The target is a DUF559 domain-containing protein from Actinomycetes, possibly a single domain of it.

Target sequence: MDIVTLIARRGGVIRSSEVIEHGHSAYRIARAVSDGRVLRPQRGWLALPGADSDLVGAATHGVLLSCVTQADRIGLWVPKRASEHHVAARHPHTRVVLPRCTVHWAKPLVPREPGRLEDPIENVLALVAVCQPREDALVMWESALNRKLVDALSLEQLPLGTRARALLADCTPFADSGLETIVRDRYSWLGIPVRVQVPLFGRRVDLLFGERLVVQIDGRTHVGAQRDRDNAHDAVLLHHGYEVIRVSYEQVVYRWEEVHALIIGAIARGRHLARAR

Starting minibinder sequence: SEQIRYFARLLRRYLRRQRRPGRPPPEYPITFEDLLLLAEPLFEESEDDPEVQRELMRFLRRLYRVDRRAYRRFMRRRSVSRRFQRFLREAMR

Folding the sequences together gives this model.
């Protein structure tokens, strides 16, 4: 296996020592670098041209991608994206100066392998718990559990801090996206029943306020046949006397005032109540 | 109507909390602005009912006395209709 293929299989960034362990001499490495086929962003690291800039940056600065940055990279539900990268120093006393990043020096819950640039999920969740707002952290923790990237029993066995332990206790293992949970909790003051994941006419609706006010939250991708099926189900709901508010992920996370105005307006007009007759 | 009675219940809950806030607040407490958001559709749907409008004006007057700063923030919102703003100003006289 040639050097370029080996590095590509490792995601485009690899330790030099790992390349040597796969049977390539220091001479072959030096030649690949001088030929421009491979880059050396930092001593001990090799990268392909065009490799993921996050991984290259982590290798260059001797850090791991972690916290909300790594949560987003691995596909956890991240309600509000960070304005800057979050990284972890490999050891608690390592001097790292990165003024455009948030650097975490906390002791890891699980060991970090020397050749890896992405923090294990357990360490990611621990940092999220203390760094991010409670609501956002809860969503990321529930996302990790629902995707089976980690399980609750395994997390309970770790030396979790107070915030992380409280989050674990509050996780709802049956929530599909976490946004339904956030929306329901935000309206607890109404004194109106708010149910989530309610089966109506052959499909589940995301939220049901009272008797007939349905709120549907579109995922980040809402295309093609899925859109057609959703529109057909909305029409069935309307035919049976339900009120339907359909909002996007972006509205709930970034433009909550729009969602709030729609829901409160519908409630003020009694759209959640059973019809007279 | 059932909608104005519901509004009145929420208003009473809000006013009780304002007078004696010694307990920790609920995680998502009703706000002054939430009450005004609930009131705007009630105002618009009560156009033909002077009794409901008088009751709503009385409730809004009580609300204004509690937090004039929040009232002024609400009046600066672009989403508030001019008809409702005029109604609110009349309530405050």
């Amino acid at each position: 296996m040639d050097i370029v293929t080996l590095i590509a299989r490792r995601g485009g960034v690899i330790r030099s020592s790992e390349v040597i362990e796969h049977g390539h001499s220091a001479y072959r490495i030096a030649r690949a670098v001088s030929d421009g086929r491979v880059l050396r962003p930092q001593r001990g690291w090799l990268a392909l041209p065009g490799a993921d800039s996050d991984l290259v940056g982590a290798a260059t600065h001797g850090v791991l991608l972690s916290c909300v940055t790594q949560a987003d990279r691995i596909g956890l539900w991240v309600p509000k994206r960070a304005s800057e990268h979050h990284v972890a120093a490999r050891h608690p006393h390592t001097r790292v100066v990165l003024p455009r990043c948030t650097v975490h020096w906390a002791k890891p819950l699980v060991p970090r392998e020397p050749g890896r640039l992405e923090d294990p999920i357990e360490n990611v969740l621990a940092l999220v718990a203390v760094c991010q707002p409670r609501e956002d952290a809860l969503v990321m923790w529930e996302s990790a559990l629902n995707r089976k990237l980690v399980d609750a029993l395994s997390l309970e066995q770790l030396p979790l801090g107070t915030r992380a332990r409280a989050l674990l206790a509050d996780c709802t293992p049956f929530a599909d996206s976490g946004l339904e949970t956030i929306v329901r909790d935000r309206y607890s003051w109404l004194g109106i029943p708010v149910r989530v994941q309610v089966p109506l006419f052959g499909r589940r609706v995301d939220l049901l306020f009272g008797e007939r006010l349905v709120v549907q939250i579109d995922g980040r991708t809402h295309v093609g046949a899925q859109r057609d099926r959703d529109n057909a189900h909305d029409a069935v709901l309307l035919h049976h006397g339900y009120e339907v508010i359909r909002v996007s992920y972006e509205q709930v996370v970034y433009r909550w005032e729009e969602v709030h105005a729609l829901i409160i307006g519908a409630i003020a007009r009694g759209r959640h109540l059973a019809r007279a007759r | 109507s059932e909608q104005i009675r519901y509004f009145a219940r929420l208003l009473r809950r809000y006013l009780r909390r304002q007078r004696r806030p010694g307990r920790p607040p609920p995680e998502y407490p009703i706000t002054f602005e939430d009450l005004l958001l609930l009131a705007e559709p009630l105002f618009e749907e009560s156009e033909d009912d002077p009794e409901v409008q008088r009751e709503l004006m009385r409730f809004l007057r009580r609300l204004y006395r509690v937090d004039r700063r929040a009232y002024r923030r609400f009046m600066r919102r672009r989403s508030v209709s001019r008809r409702f703003q005029r109604f609110l100003r009349e309530a405050m006289r």

Every structure and outcome here is a computational prediction, so nothing said about binding has been measured.

Problem 1. With the starting design as the baseline, how does the binder fare with R13K+Y28D+D34S, in helix 1, the following loop and helix 2 respectively?

Solution. The mutant scores below the baseline. Originally, R13 hydrogen-bonds to the backbone of target W189, Y28 hydrogen-bonds to target E135 and lies against E135, D185 and R186, and D34 touches target W189 and hydrogen-bonds to target H260. The mutant cannot be placed reliably on the target. With three contact points changed together, no single edit can be blamed.

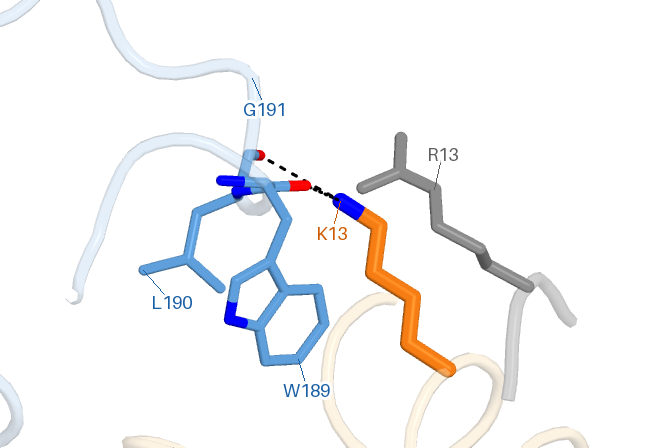
R13K near target W189, L190 and G191, with the old side chain in gray, the new one in orange and target residues in blue. Dashes in these pictures mark polar contacts in a single prediction; the text goes by what most predictions agree on, which may be fewer bonds.

Problem 2. What does R13Q do in binder helix 1?

Solution. This mutant is superior by the score. R13 hydrogen-bonds to the backbone of target W189, whereas the shorter, neutral Q13 only grazes that residue. The contacts do not explain the gain, though it suggests that a positive charge is unnecessary here. R13Q joins the baseline.

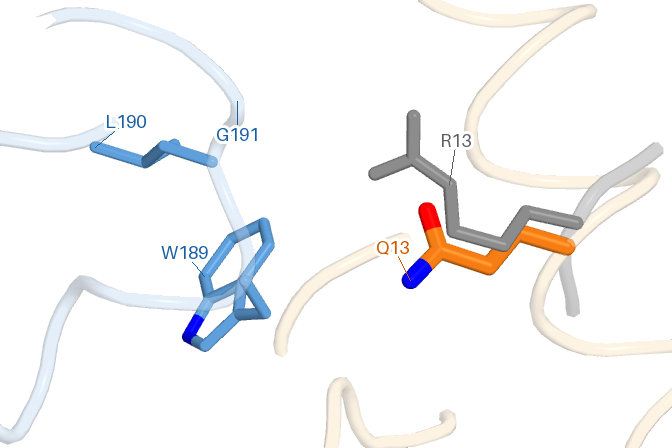
R13Q beside target W189, L190 and G191.

Problem 3. How does E44M, in binder helix 2, compare with the baseline?

Solution. It scores far below. E44 forms a salt bridge with target R269, and the mutant has no dependable binding position. Methionine is similarly long but uncharged, so losing the charge pair is a likely cause. E44 stays.

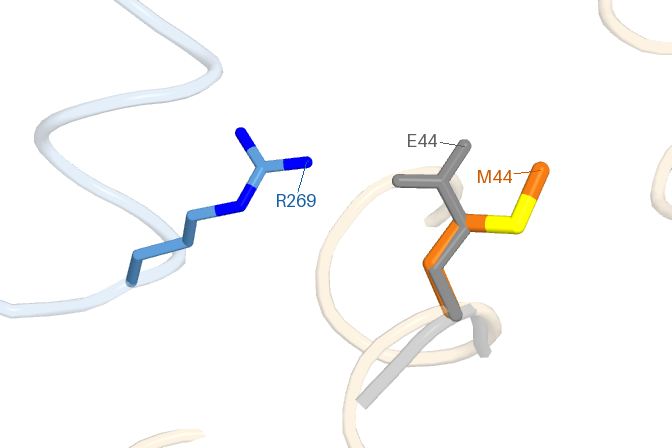
E44M near target R269, with the mutant laid onto the earlier design's pose.

Problem 4. What follows from I30V in the binder loop?

Solution. The result is far inferior by the score, and the edit is dropped. I30 rests against target W189, while the mutant yields no trustworthy arrangement of the two chains. Valine is also hydrophobic and branched, just one carbon smaller, and the contacts do not account for so large a fall.

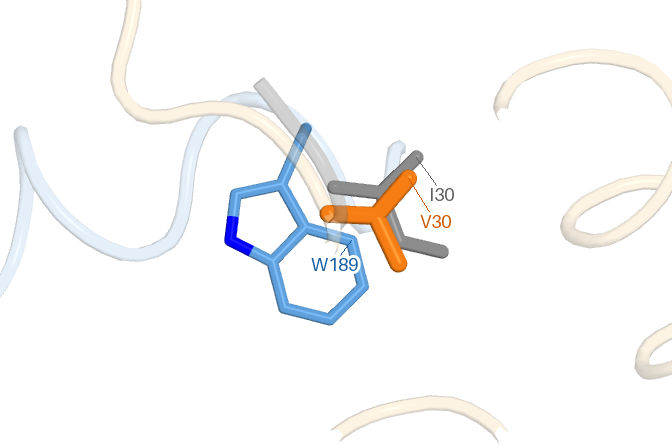
I30V next to target W189.

Problem 5. What is the effect of P41A in binder helix 2?

Solution. The mutant lands far below the baseline by the score. P41 sits against target A268 and R269, but with alanine the complex is too uncertain to interpret. Removing the proline ring changes both the contact surface and the backbone's preferences, and either might matter in this version of the binder. The baseline is unchanged.

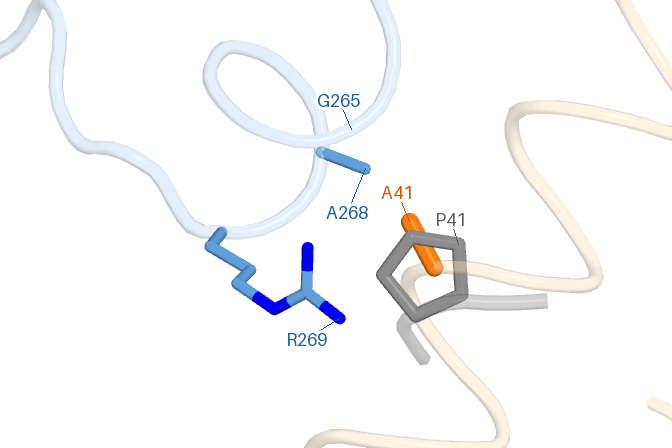
P41A by target G265, A268 and R269, with the mutant laid onto the earlier design's pose.

Problem 6. How does the binder respond to Q3L+I30A, in helix 1 and the loop?

Solution. By the score, the mutant is inferior. Baseline Q3 hydrogen-bonds to the backbone of target I267 and A268 and touches A268. L3 lies against target A268, R269 and G270, but its side chain cannot form hydrogen bonds. A30 still meets target W189, as I30 does. The lost polar contacts may be the cost, although the two edits cannot be separated. Neither is kept.

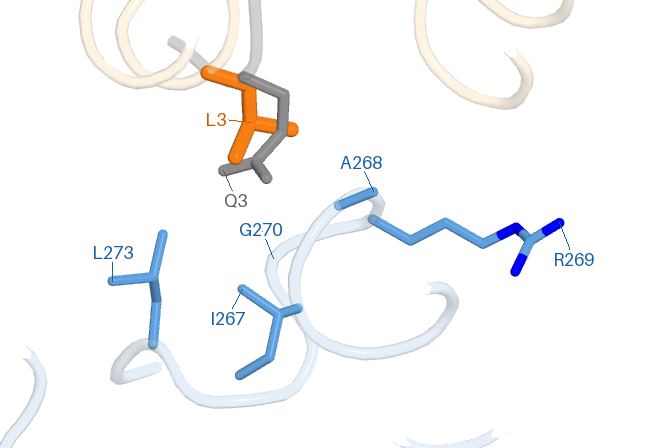
Q3L among target I267, A268, R269, G270 and L273.

Problem 7. What happens with Y28D alone in the binder loop?

Solution. This mutant scores far below the baseline. Y28 spreads across target E135, D185 and R186, and with D28 no reliable complex emerges. Aspartate gives up the broad aromatic surface and brings a negative charge to a patch with two acidic residues, both plausible penalties. Y28 stays.

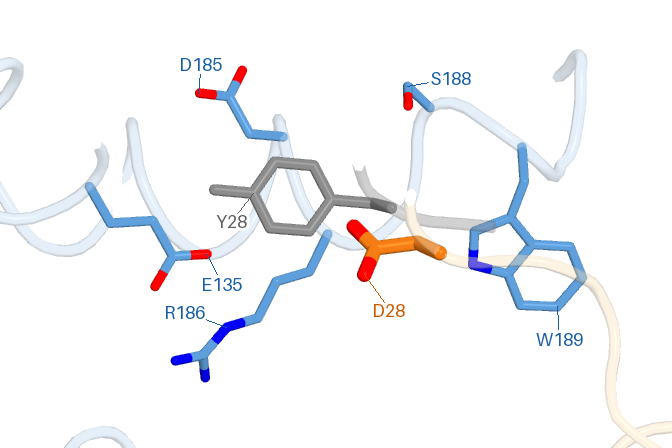
Y28D near target E135, D185, R186, S188 and W189.

Problem 8. Where does Y6L, in binder helix 1, stand against the baseline?

Solution. It scores above. Y6 hydrogen-bonds to the backbone of target L190, while L6 instead makes a hydrophobic contact with target I192. Binder E2 and Q3 now reach target L273, and binder L10 reaches target L190. Binder E27, Y28 and D34 lose contact with target R134, D185 and W189, respectively. The smaller side chain may let helix 1 settle better against nonpolar surface. The baseline now carries R13Q+Y6L.

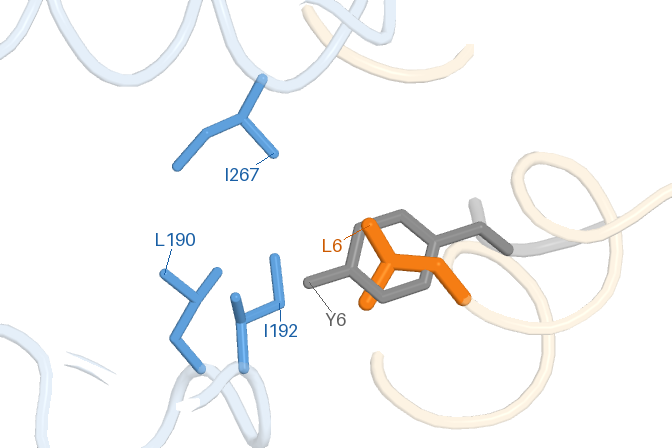
Y6L beside target L190, I192 and I267.

Problem 9. What does P41A do in helix 2 of this updated binder?

Solution. The mutant is far inferior by the score and is set aside. P41 touches target A268 and R269, but A41 keeps only A268. In helix 1, L6 loses target I192, and Q13 loses a hydrogen bond that it makes in this baseline to the backbone of target W189. These distant losses suggest a shift in how the whole binder sits.

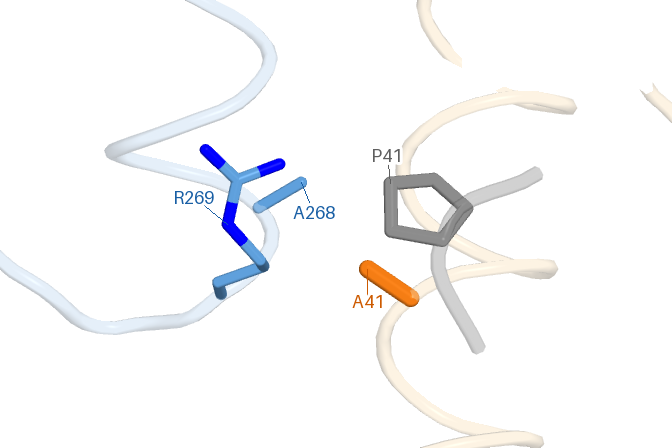
P41A next to target A268 and R269.

Problem 10. How does Y28N+P41A, in the binder loop and helix 2, perform?

Solution. It scores far below the baseline. Here Y28 hydrogen-bonds to target R186, contacts target R186 and W256, and bonds through its backbone to target W189. The smaller N28 retains R186 contact and hydrogen-bonds to the backbone of target D185. A41 merely brushes target G265, A268 and R269, where P41 rests on the latter two.

Binder D34 regains target W189 and binder E45 forms a salt bridge with target R269, but Q3 loses target I267 and L273, and L6 loses target I192. Since P41A alone does very poorly on this baseline, the share due to Y28N is unclear. Both edits are dropped.

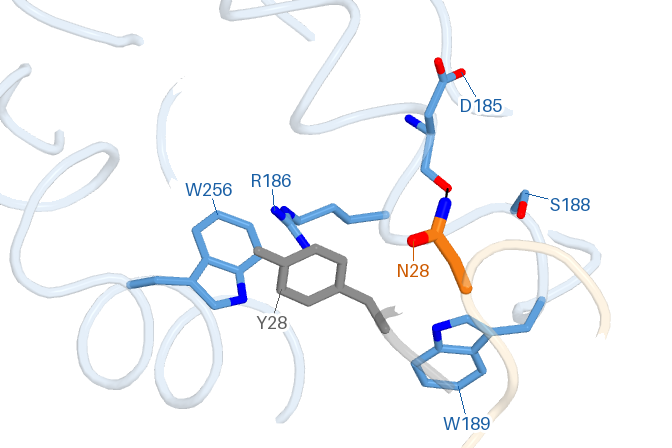
Y28N among target D185, R186, S188, W189 and W256.

Problem 11. What comes of E2R+E27P+P41A, in binder helix 1, the loop and helix 2?

Solution. By the score, this combination is far inferior. R2 keeps E2's contact with target L273 and adds a salt bridge to target E211. P27 skims target R134 and D185, where E27 has no consistent partner. A41 again holds target A268 without R269, although binder E45 gains contact with R269. The additions do not rescue a mutant containing P41A, and the baseline stands.

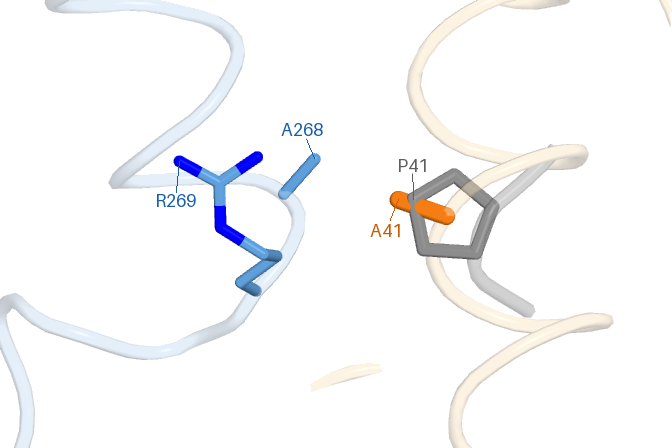
P41A alongside target A268 and R269.

Problem 12. How does I30V+L38M, in the binder loop and helix 2, measure up?

Solution. The mutant scores above the baseline. V30 preserves the contact with target W189. L38 touches only target A268, whereas the longer, flexible M38 spans target I264 and A268. Binder Y28 recovers its hydrogen bond to target E135. Binder Q3 moves its hydrogen bonding from the backbone of target I267 and A268 to that of R269, and leaves target L273.

Methionine may cover this hydrophobic patch better, but L38M is not tested alone. The earlier fall with I30V evidently depends on the surrounding sequence. Both edits enter the baseline.

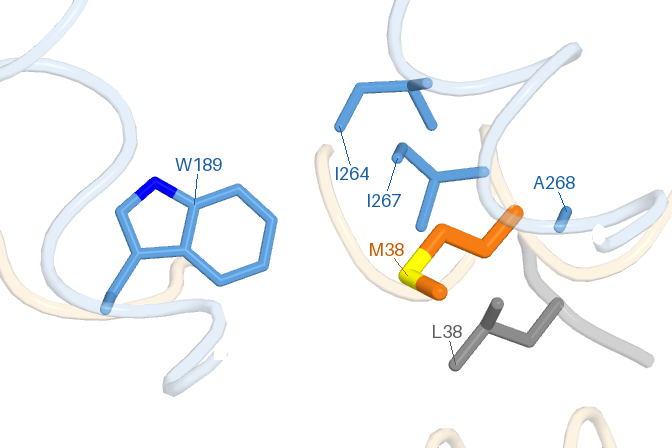
L38M near target W189, I264, I267 and A268.

Problem 13. What is the result of E27T+P41A+S46F, with the first edit in the binder loop and the others in helix 2?

Solution. This mutant is superior by the score. T27, like E27, only grazes target R134, and neither S46 nor F46 has a lasting target contact. In this baseline P41 touches target G265, A268 and R269. A41 keeps G265 and R269, while binder L42 takes up A268. Binder E45 switches its salt bridge from target R269 to R271, and Q3 regains target L273.

Helix 2 may be seated differently in a way that accommodates alanine, perhaps helped by M38 or the accompanying edits. No single edit can take the credit, and all three are carried forward.

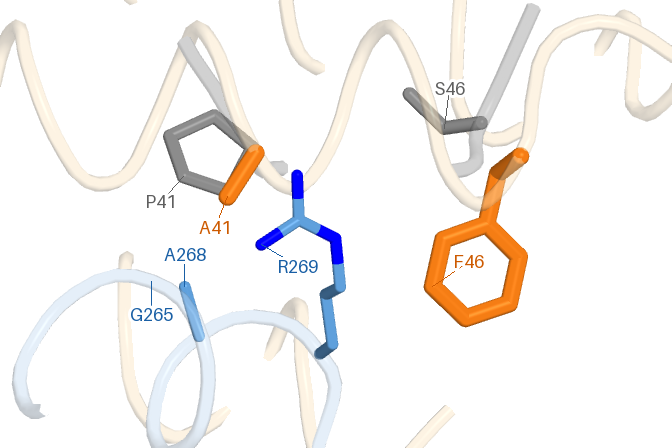
P41A and S46F, shown with target G265, A268 and R269.

Problem 14. How does Y28L+V30F+E45I, two edits in the binder loop and one in helix 2, fare?

Solution. It scores far below the baseline. L28 has no persistent target contact, giving up Y28's hydrogen bond to target E135 and its coverage of E135, D185 and R186. F30 touches target W189, as V30 does. I45 still meets target R269 but cannot replace E45's salt bridge to target R271.

Binder Q3, P29 and D34 gain contacts with target A268, W189 and H260, respectively. However, Q3 loses target L273 and its bond to the R269 backbone, and binder L10 loses target L190. Removing polar partners for charged target residues probably hurts, though the edits are not isolated. None is kept.

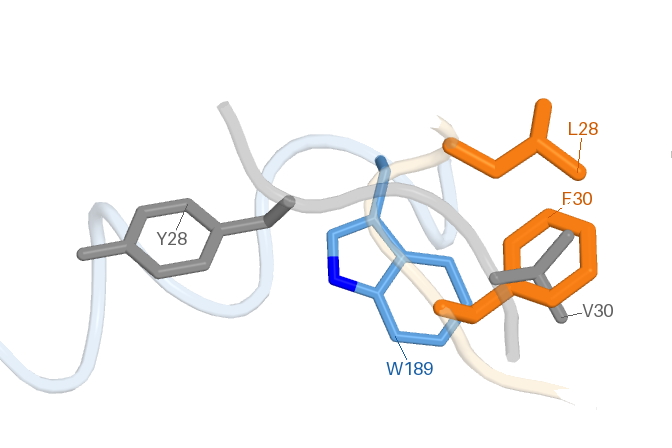
Y28L and V30F near target W189, with the old binder laid onto the new pose.

The best design overall is the mutant from Problem 13, which differs from the start by Y6L+R13Q+E27T+I30V+L38M+P41A+S46F. It scores far above the starting design, and its interface is predicted with confidence.

Final sequence: SEQIRLFARLLRQYLRRQRRPGRPPPTYPVTFEDLLLMAEALFEEFEDDPEVQRELMRFLRRLYRVDRRAYRRFMRRRSVSRRFQRFLREAMR

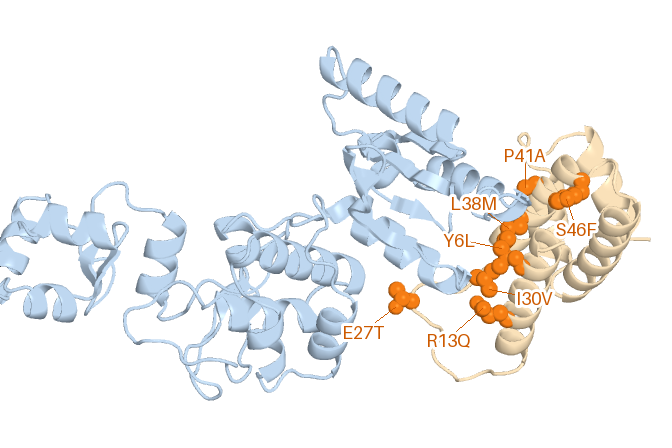
The whole final complex, with the target in pale blue, the binder in pale orange and side chains that differ from the start as orange spheres.

The predictions favor hydrophobic coverage of two target patches: binder L10 and V30 around W189 and L190, and binder L37, M38 and L42 over I264 and A268. Polar contacts border these. Binder Q3 and R9 hydrogen-bond to the backbone of target R269 and L190, respectively, and binder D34 bonds to target H260. Binder Y28 supplies a ring and hydroxyl for the target's E135, D185 and R186 patch, while acidic E44 and E45 pair with target R269 and R271. In helix 1, leucine is preferred to tyrosine at 6, and glutamine to arginine at 13.

The predictions argue against replacing Y28 or removing the charge at 44 and, less certainly, against nonpolar residues at 3 and 45. Smaller side chains at binder positions 30 and 41 need caution, because they score poorly alone and appear in improved designs only alongside other edits.